A binder at this site on L-dopachrome isomerase from Dikarya faces a mixed chemical problem: a strand edge offers backbone hydrogen bonds, while the neighboring helix mingles oily side chains with charged ones. All structures and outcomes here are computed, with effects on binding inferred from modelled complexes rather than measured.

Target sequence: MPFLELLTNATLSREQSKELALSLSKTASEILRKPEALISVRVQANEVLTFAGTHDPCFQLRITSLGNLKPDNTILFSKAFADFLKIKIGVENDRGYIVFSDPGYKGTTGAELWGSKHE

Starting minibinder, 76 residues: GKKLKRINVIQEQPVDEKKVKEYEKEVKEELKKGAKLAKKLFKTEDVTVAYSIAYTKEDGEPKAIILQTINYLEDD

A model of the two together, with the target as the first chain:
Amino acid sequence: MPFLELLTNATLSREQSKELALSLSKTASEILRKPEALISVRVQANEVLTFAGTHDPCFQLRITSLGNLKPDNTILFSKAFADFLKIKIGVENDRGYIVFSDPGYKGTTGAELWGSKHE
Amino acid sequence: GKKLKRINVIQEQPVDEKKVKEYEKEVKEELKKGAKLAKKLFKTEDVTVAYSIAYTKEDGEPKAIILQTINYLEDD
């Protein structure tokens, strides 16, 4: 049940944001080895965001997933996601944070909190 | 040439507070394993992971936060 939240100050049109969300959904399924049918992606481009005290292109990516977020995997996942972002929206690997969250089987509670972010 | 790359990672997960020493050993072993795999997959011998583990409670449930900086050299 992965859900991904991407926040960036990169400038994207409405159509580019829709395309990015679909592309990230497919890529997340491949990286995390989870069925795309279980994945939800939120893209918030064109935001006011800073990293290290500047507005240069940057990102925050949160990935909530059950059962596959062991540290050996997340080292590999983080590179794959960072490379995806550099290719798709031009942000450098070190200009953001990638947050991996495994809520455990309290994930039902996490899913309820996630649902409130769909606005 | 080669360029230094860095990735900033935060990992959050539940932990059994009665098994913290075992948990820390597992995290260390998993990070060593991941760094070795990363050398092969990133095609570089220069992969290091600096990390720390903090413990907190969320709604009375113990939680670990692993802060990681992954550094590696990548060919142009």

The binder's first strand pairs with the target strand around I98 and F100, and its helix lies against the target helix that begins at P71. Each trial alters the running best, initially this starting design. All changes are to binder residues.

## Trial 1: Strand edge and aromatics

Binder strand residues R6 and N8 meet target D94, and N8 also reaches G96, Y97 and I98. Binder F42 touches target L76 and K79, while Y72 touches target K79 and N93. Can the R6N, N8S, F42Y, Y72A variant out-bind the running best?

No, it is predicted to fall far short. Strand pairing survives, but S8 loses the side-chain hydrogen bonds to the target backbone, Y42 leaves target L76, and A72 makes no lasting contact. Any of these losses could contribute.

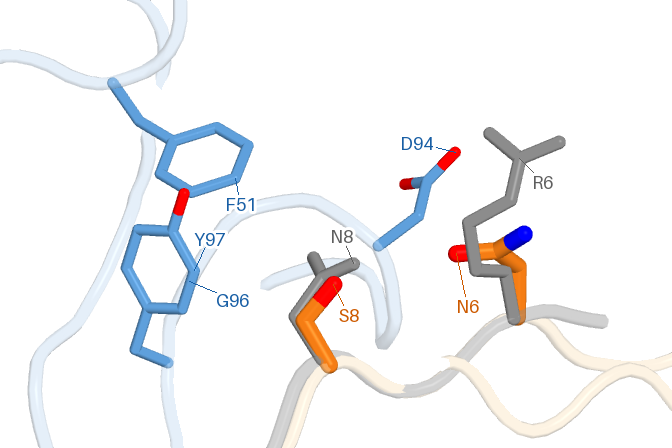
N8S and R6N near target D94, G96 and Y97, with old side chains gray, new ones orange and target residues blue. Here and below, any dashes link polar atoms that lie close in one sampled model; the text goes by what most predictions agree on, which may be fewer bonds.

## Trial 2: Polar side chains

Binder E12 forms a salt bridge with target R62 and a hydrogen bond with S101. Helix residue K33 pairs with target D72, while strand residues Q13 and Q68 only graze the target. Do E12Q, Q13Y, K33R and Q68K strengthen or weaken the complex?

They weaken it, in the prediction. Neutral Q12 keeps only its backbone bonds, a loss that may outweigh K68's new hydrogen bonds to target P71 and T74.

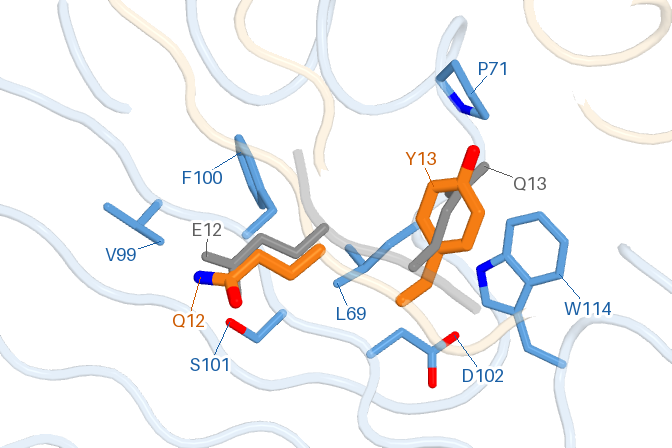
E12Q and Q13Y near target P71, S101 and D102.

## Trial 3: Larger rings

P14, on the binder's first strand, rests against target G104, and helix residue F42 against target L76 and K79. Do P14F and F42W improve affinity?

Yes, predicted affinity improves, and both changes carry forward. F14 meets target P103, while W42 adds target I75 to the old contacts. The larger rings probably bury more nonpolar surface, though neither is tested alone.

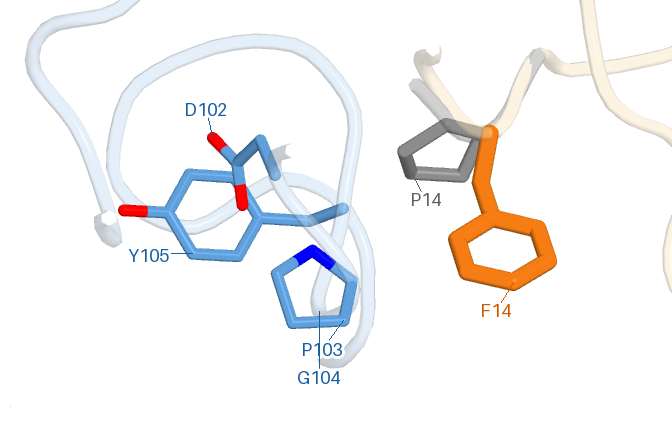
P14F near target P103 and G104, with the old binder laid onto the new pose.

## Trial 4: Fewer polar groups

Binder Q11 hydrogen-bonds to target T74 and the L69 backbone. Q13 and Q68 skim the target, and helix residue Y23 has no stable contact. Can the Q11L, Q13M, Y23F, Q68M variant out-bind the running best?

Yes, it is predicted to, and all four changes carry forward. L11 nestles among target L69, K70, P71, T74 and F100, while the other three remain marginal or out of contact. This suggests that the pocket prefers a nonpolar occupant, although leucine's share is not isolated.

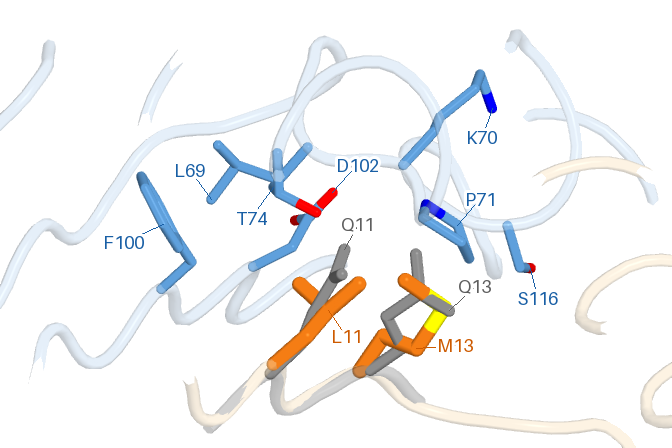
Q11L and Q13M near target L69, P71, T74 and F100.

## Trial 5: Arginine and an amide

Binder K33 lies against target D72 in a salt bridge; D46, on the second strand, has no regular partner. Do K33R and D46N strengthen or weaken the complex?

Neither, by the prediction, so the running best stays. R33 keeps the salt bridge, suggesting that either positive side chain serves.

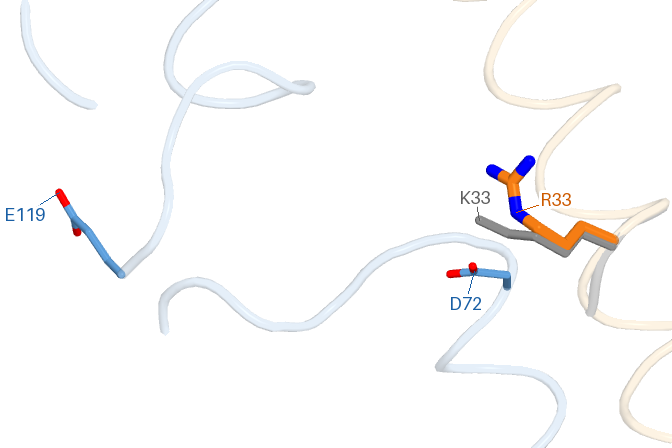
K33R near target D72 and E119.

## Trial 6: The helix face

Binder E30, L31, K33 and L37 together cover target P71, D72, I75 and L76. Do E30R, L31Y, K33H and L37I improve affinity?

No, predicted affinity drops sharply. R30 pairs with target D72, but H33 and I37 disengage, the binder shifts, and its L41 and W42 lose target L76. Disturbed packing between the helices probably costs more than the new charge pair returns.

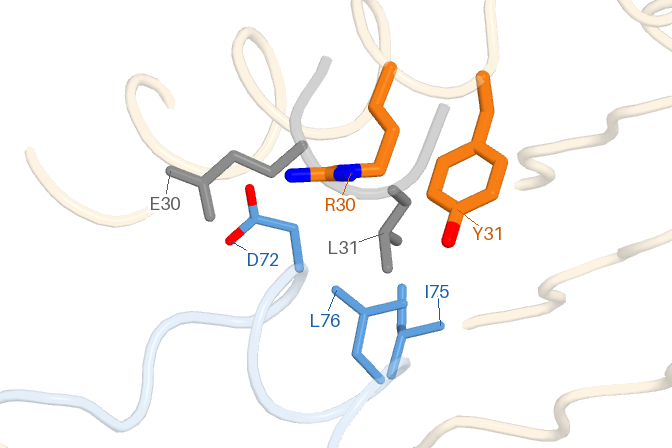
E30R and L31Y near target D72, I75 and L76, with the old binder laid onto the new pose.

## Trial 7: Two lysines

Binder K19 sits in a loop without a lasting target contact, while K33 pairs with target D72. Can the K19L, K33R variant out-bind the running best?

No, the prediction is a tie, and neither change is kept. L19 stays unengaged and R33 preserves the salt bridge. A new hydrogen bond from binder E30 to target W114 brings no evident benefit.

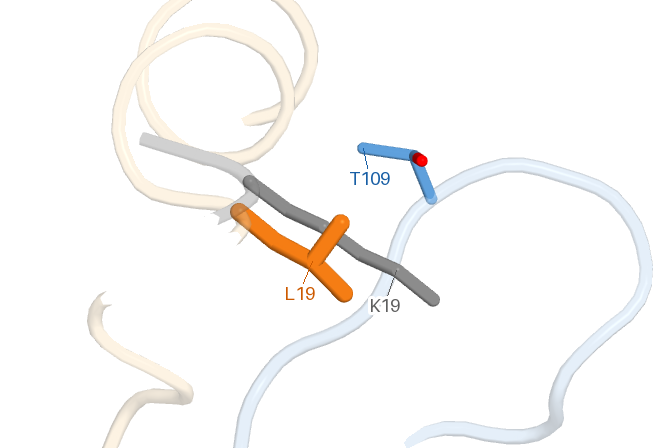
K19L near target T109.

## Trial 8: Strand ends and helix

Binder R6 pairs with the target D94 backbone, and I7 touches target S78, K79 and A82. F14 meets target P103, and E30 meets target P71 and D72. Do R6T, I7Y, F14M and E30W strengthen or weaken the complex?

They weaken the modelled complex. Y7 adds target N93 and W30 adds target K70, but M14 only brushes P103. Binder Y72 also loses its hydrogen bond to target N93, and E74 its salt bridge to target K79. These losses may outweigh the added packing.

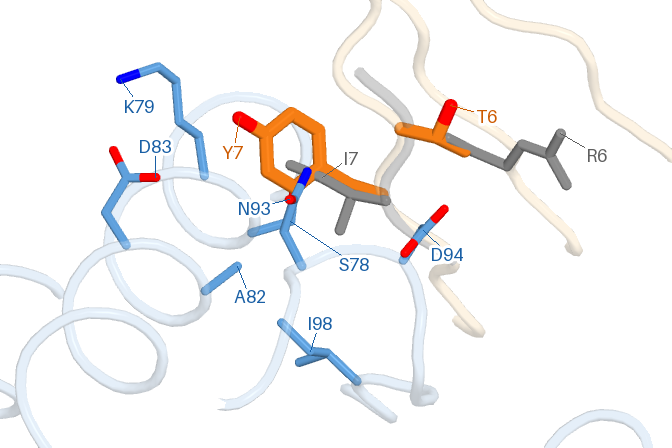
I7Y and R6T near target K79, A82, N93 and D94.

## Trial 9: Redistributing bulk

Binder E12 pairs with target R62. On the helix, E30 meets target P71 and D72, A38 grazes target I75 and L76, and W42 covers those two and K79. Do E12V, E30Y, A38W and W42F improve affinity?

No, computed affinity falls steeply. Y30 reaches target W114 and W38 spreads over the target helix, but F42 releases target L76, and the salt bridges to target R62 and D72 vanish. The added aromatic surface apparently cannot compensate.

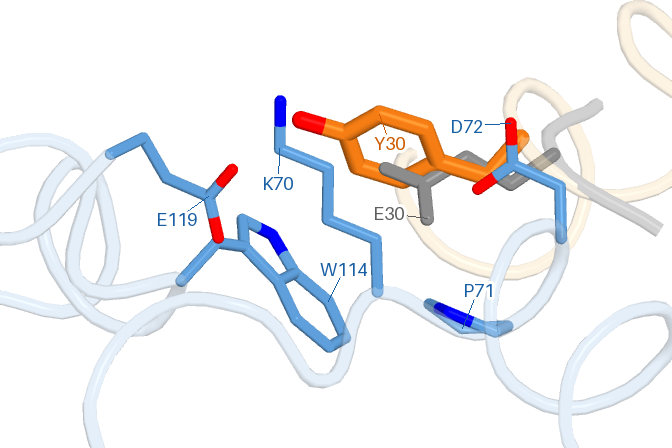
E30Y near target K70, P71, D72 and W114.

## Trial 10: An isomer and a charge

Binder L11 occupies the pocket by target L69 and F100, while G34 scarcely reaches the target helix. Can the L11I, G34R variant out-bind the running best?

No, it is expected to fall short. I11 retains only target P71 and T74, perhaps because branching nearer the backbone fits poorly. R34 pairs with target D72, but binder K33 loses that partner, so one salt bridge merely replaces another.

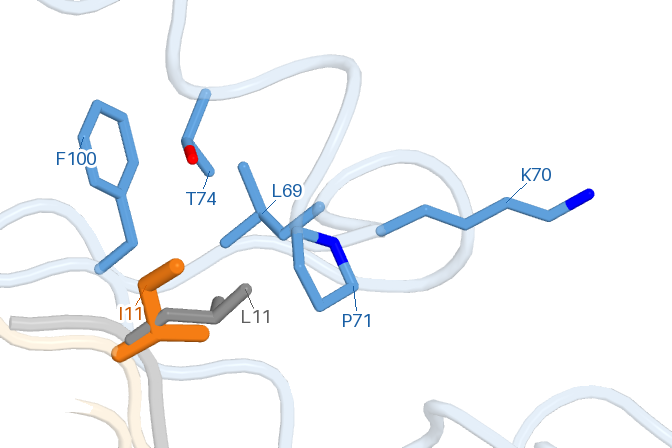
L11I near target L69, P71, T74 and F100.

## Trial 11: Tyrosines and a charge reversal

Binder I7 and L37 lean on the target helix, L11 fills its pocket, and E12 pairs with target R62. Do I7Y, L11Y, E12K and L37Y strengthen or weaken the complex?

They weaken it greatly in the model. The tyrosines keep most of the old contacts, but K12 puts a positive charge beside target R62. Repulsion is a likely contributor, along with the lost bridge between binder E74 and target K79.

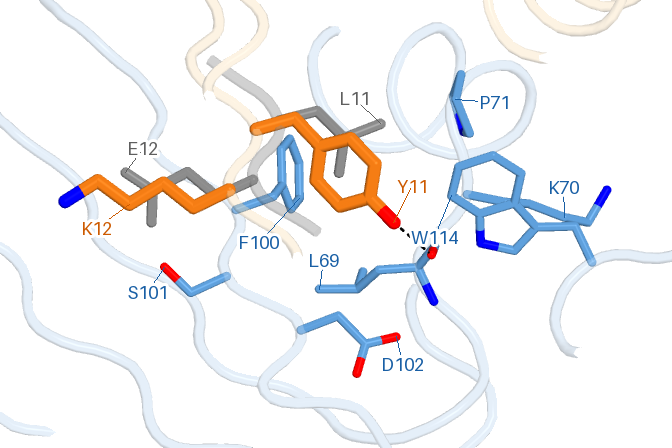
L11Y and E12K near target L69, P71, F100 and S101.

## Trial 12: Loop and second strand

Neither K19 nor D46 of the binder consistently touches the target. Do K19L and D46N improve affinity?

No, predicted affinity is steady, and the running best stays. The replacements are equally unengaged, which probably explains the tie.

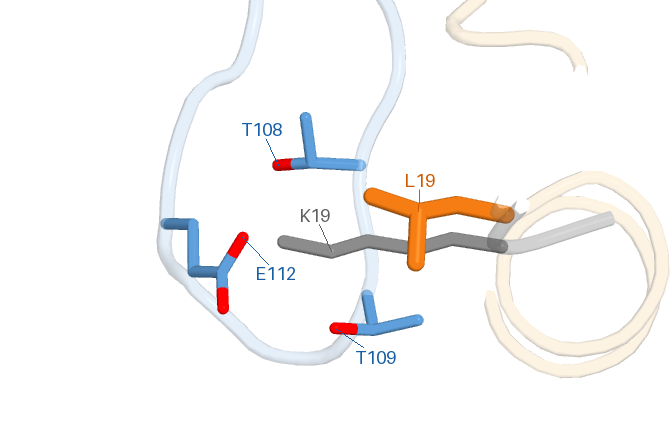
K19L near target T108, T109 and E112.

## Trial 13: Rings and acids

Binder F14 meets target P103, E30 meets target P71 and D72, and Y72 meets target K79 and N93. Helix residue E26 has no fixed partner. Can the F14W, E26S, E30W, Y72E variant out-bind the running best?

No, it falls short in the prediction. W14 trades target P103 for K106, and W30 spreads to target G110 and A111. E72 pairs with target K79, but binder K33 and E74 lose their salt bridges, which may offset the gains.

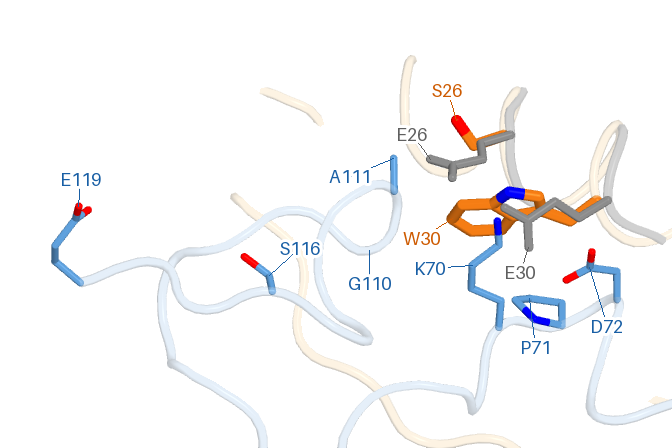
E30W and E26S near target K70, P71, D72, G110 and A111.

## Trial 14: Charges and aromatics

Binder I7 rests on the target helix and M13 skims target L69. V27 and E30 touch target P71, with E30 also near the like-charged target D72. Do I7D, M13Y, V27F and E30R strengthen or weaken the complex?

Neither, as modelled, and none is kept. R30 pairs with target D72 but approaches positive K70. Y13 and F27 reach target W114, while D7 leaves the target helix for N93. Gains and losses plausibly cancel.

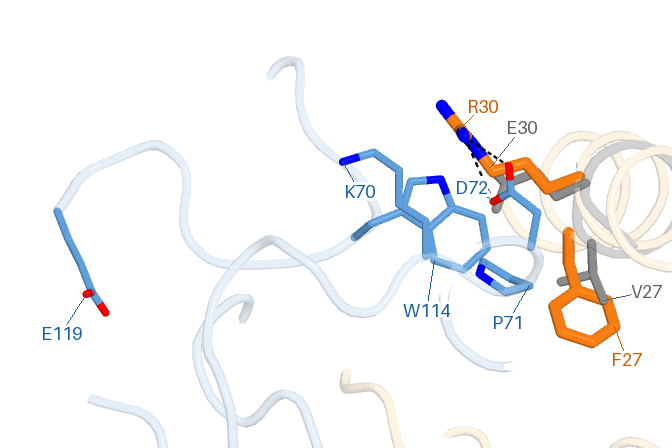
E30R and V27F near target K70, P71, D72 and W114.

## Trial 15: Aliphatic side chains

Binder L31 touches target P71 and I75, while K19 lacks a regular contact. Do K19L and L31V improve affinity?

No, computed affinity holds level, and the running best stays. The shorter V31 loses target I75, but binder M68 now touches it and L19 reaches target L113, possibly compensating.

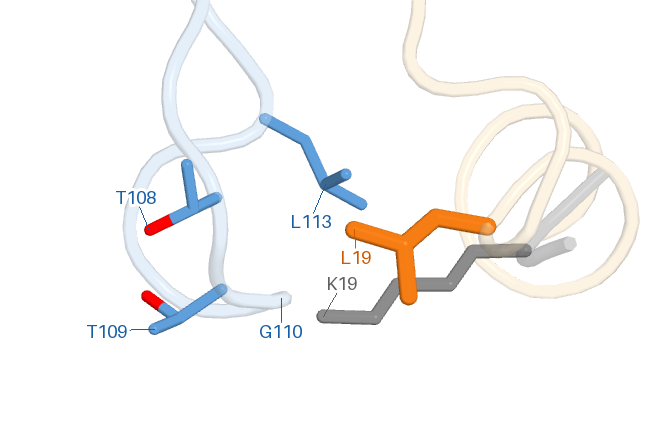
K19L near target T108, T109 and L113.

## Trial 16: Histidine and proline

Binder N8 hydrogen-bonds to the backbone of target D94 and G96, whereas E26 is unengaged. Can the N8H, E26P variant out-bind the running best?

No, it ties in the prediction and is not kept. H8 retains the strand pairing and the bond to target D94, losing G96 but touching F51, and P26 meets target W114. Histidine seems to do much of asparagine's job.

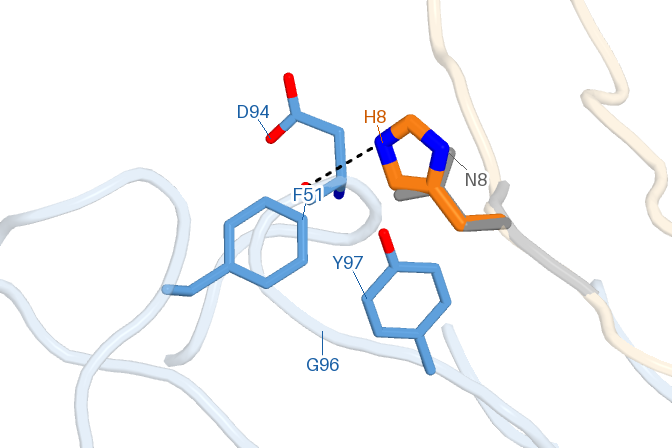
N8H near target F51, D94, G96 and Y97.

## What this target wants

The overall best comes from trial 4 and carries Q11L, Q13M, P14F, Y23F, F42W and Q68M. It is predicted to bind far better than the start, with a confidently modelled interface.

Final sequence: GKKLKRINVILEMFVDEKKVKEFEKEVKEELKKGAKLAKKLWKTEDVTVAYSIAYTKEDGEPKAIILMTINYLEDD

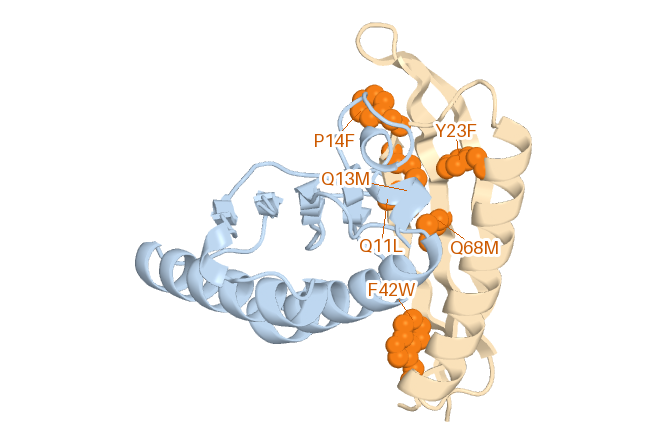
The final complex, with the target pale blue, the binder pale orange and side chains that differ from the start as orange spheres.

The predictions favor a binder strand, positions 6 to 12, paired with the target's edge. Position 8 suits asparagine or histidine, which hydrogen-bond to the target backbone. Position 11 suits leucine in the pocket by target L69 and F100. Position 12 suits glutamate facing target R62, and every variant that replaces it fares worse.

Around that strand, the models favor phenylalanine at 14 against target P103, tryptophan at 42 over target I75, L76 and K79, and lysine or arginine at 33 beside target D72. The best design also keeps binder Y72 and E74 against target K79.

The predictions discourage a positive charge at 12, isoleucine or tyrosine at 11, and helix changes that uncover target L76. Large aromatics at 7 or 30 add contacts yet appear only in designs predicted to bind more weakly, and the changes at 19 and 46 offer no gain. Because changes come in groups, each single-position preference remains an inference.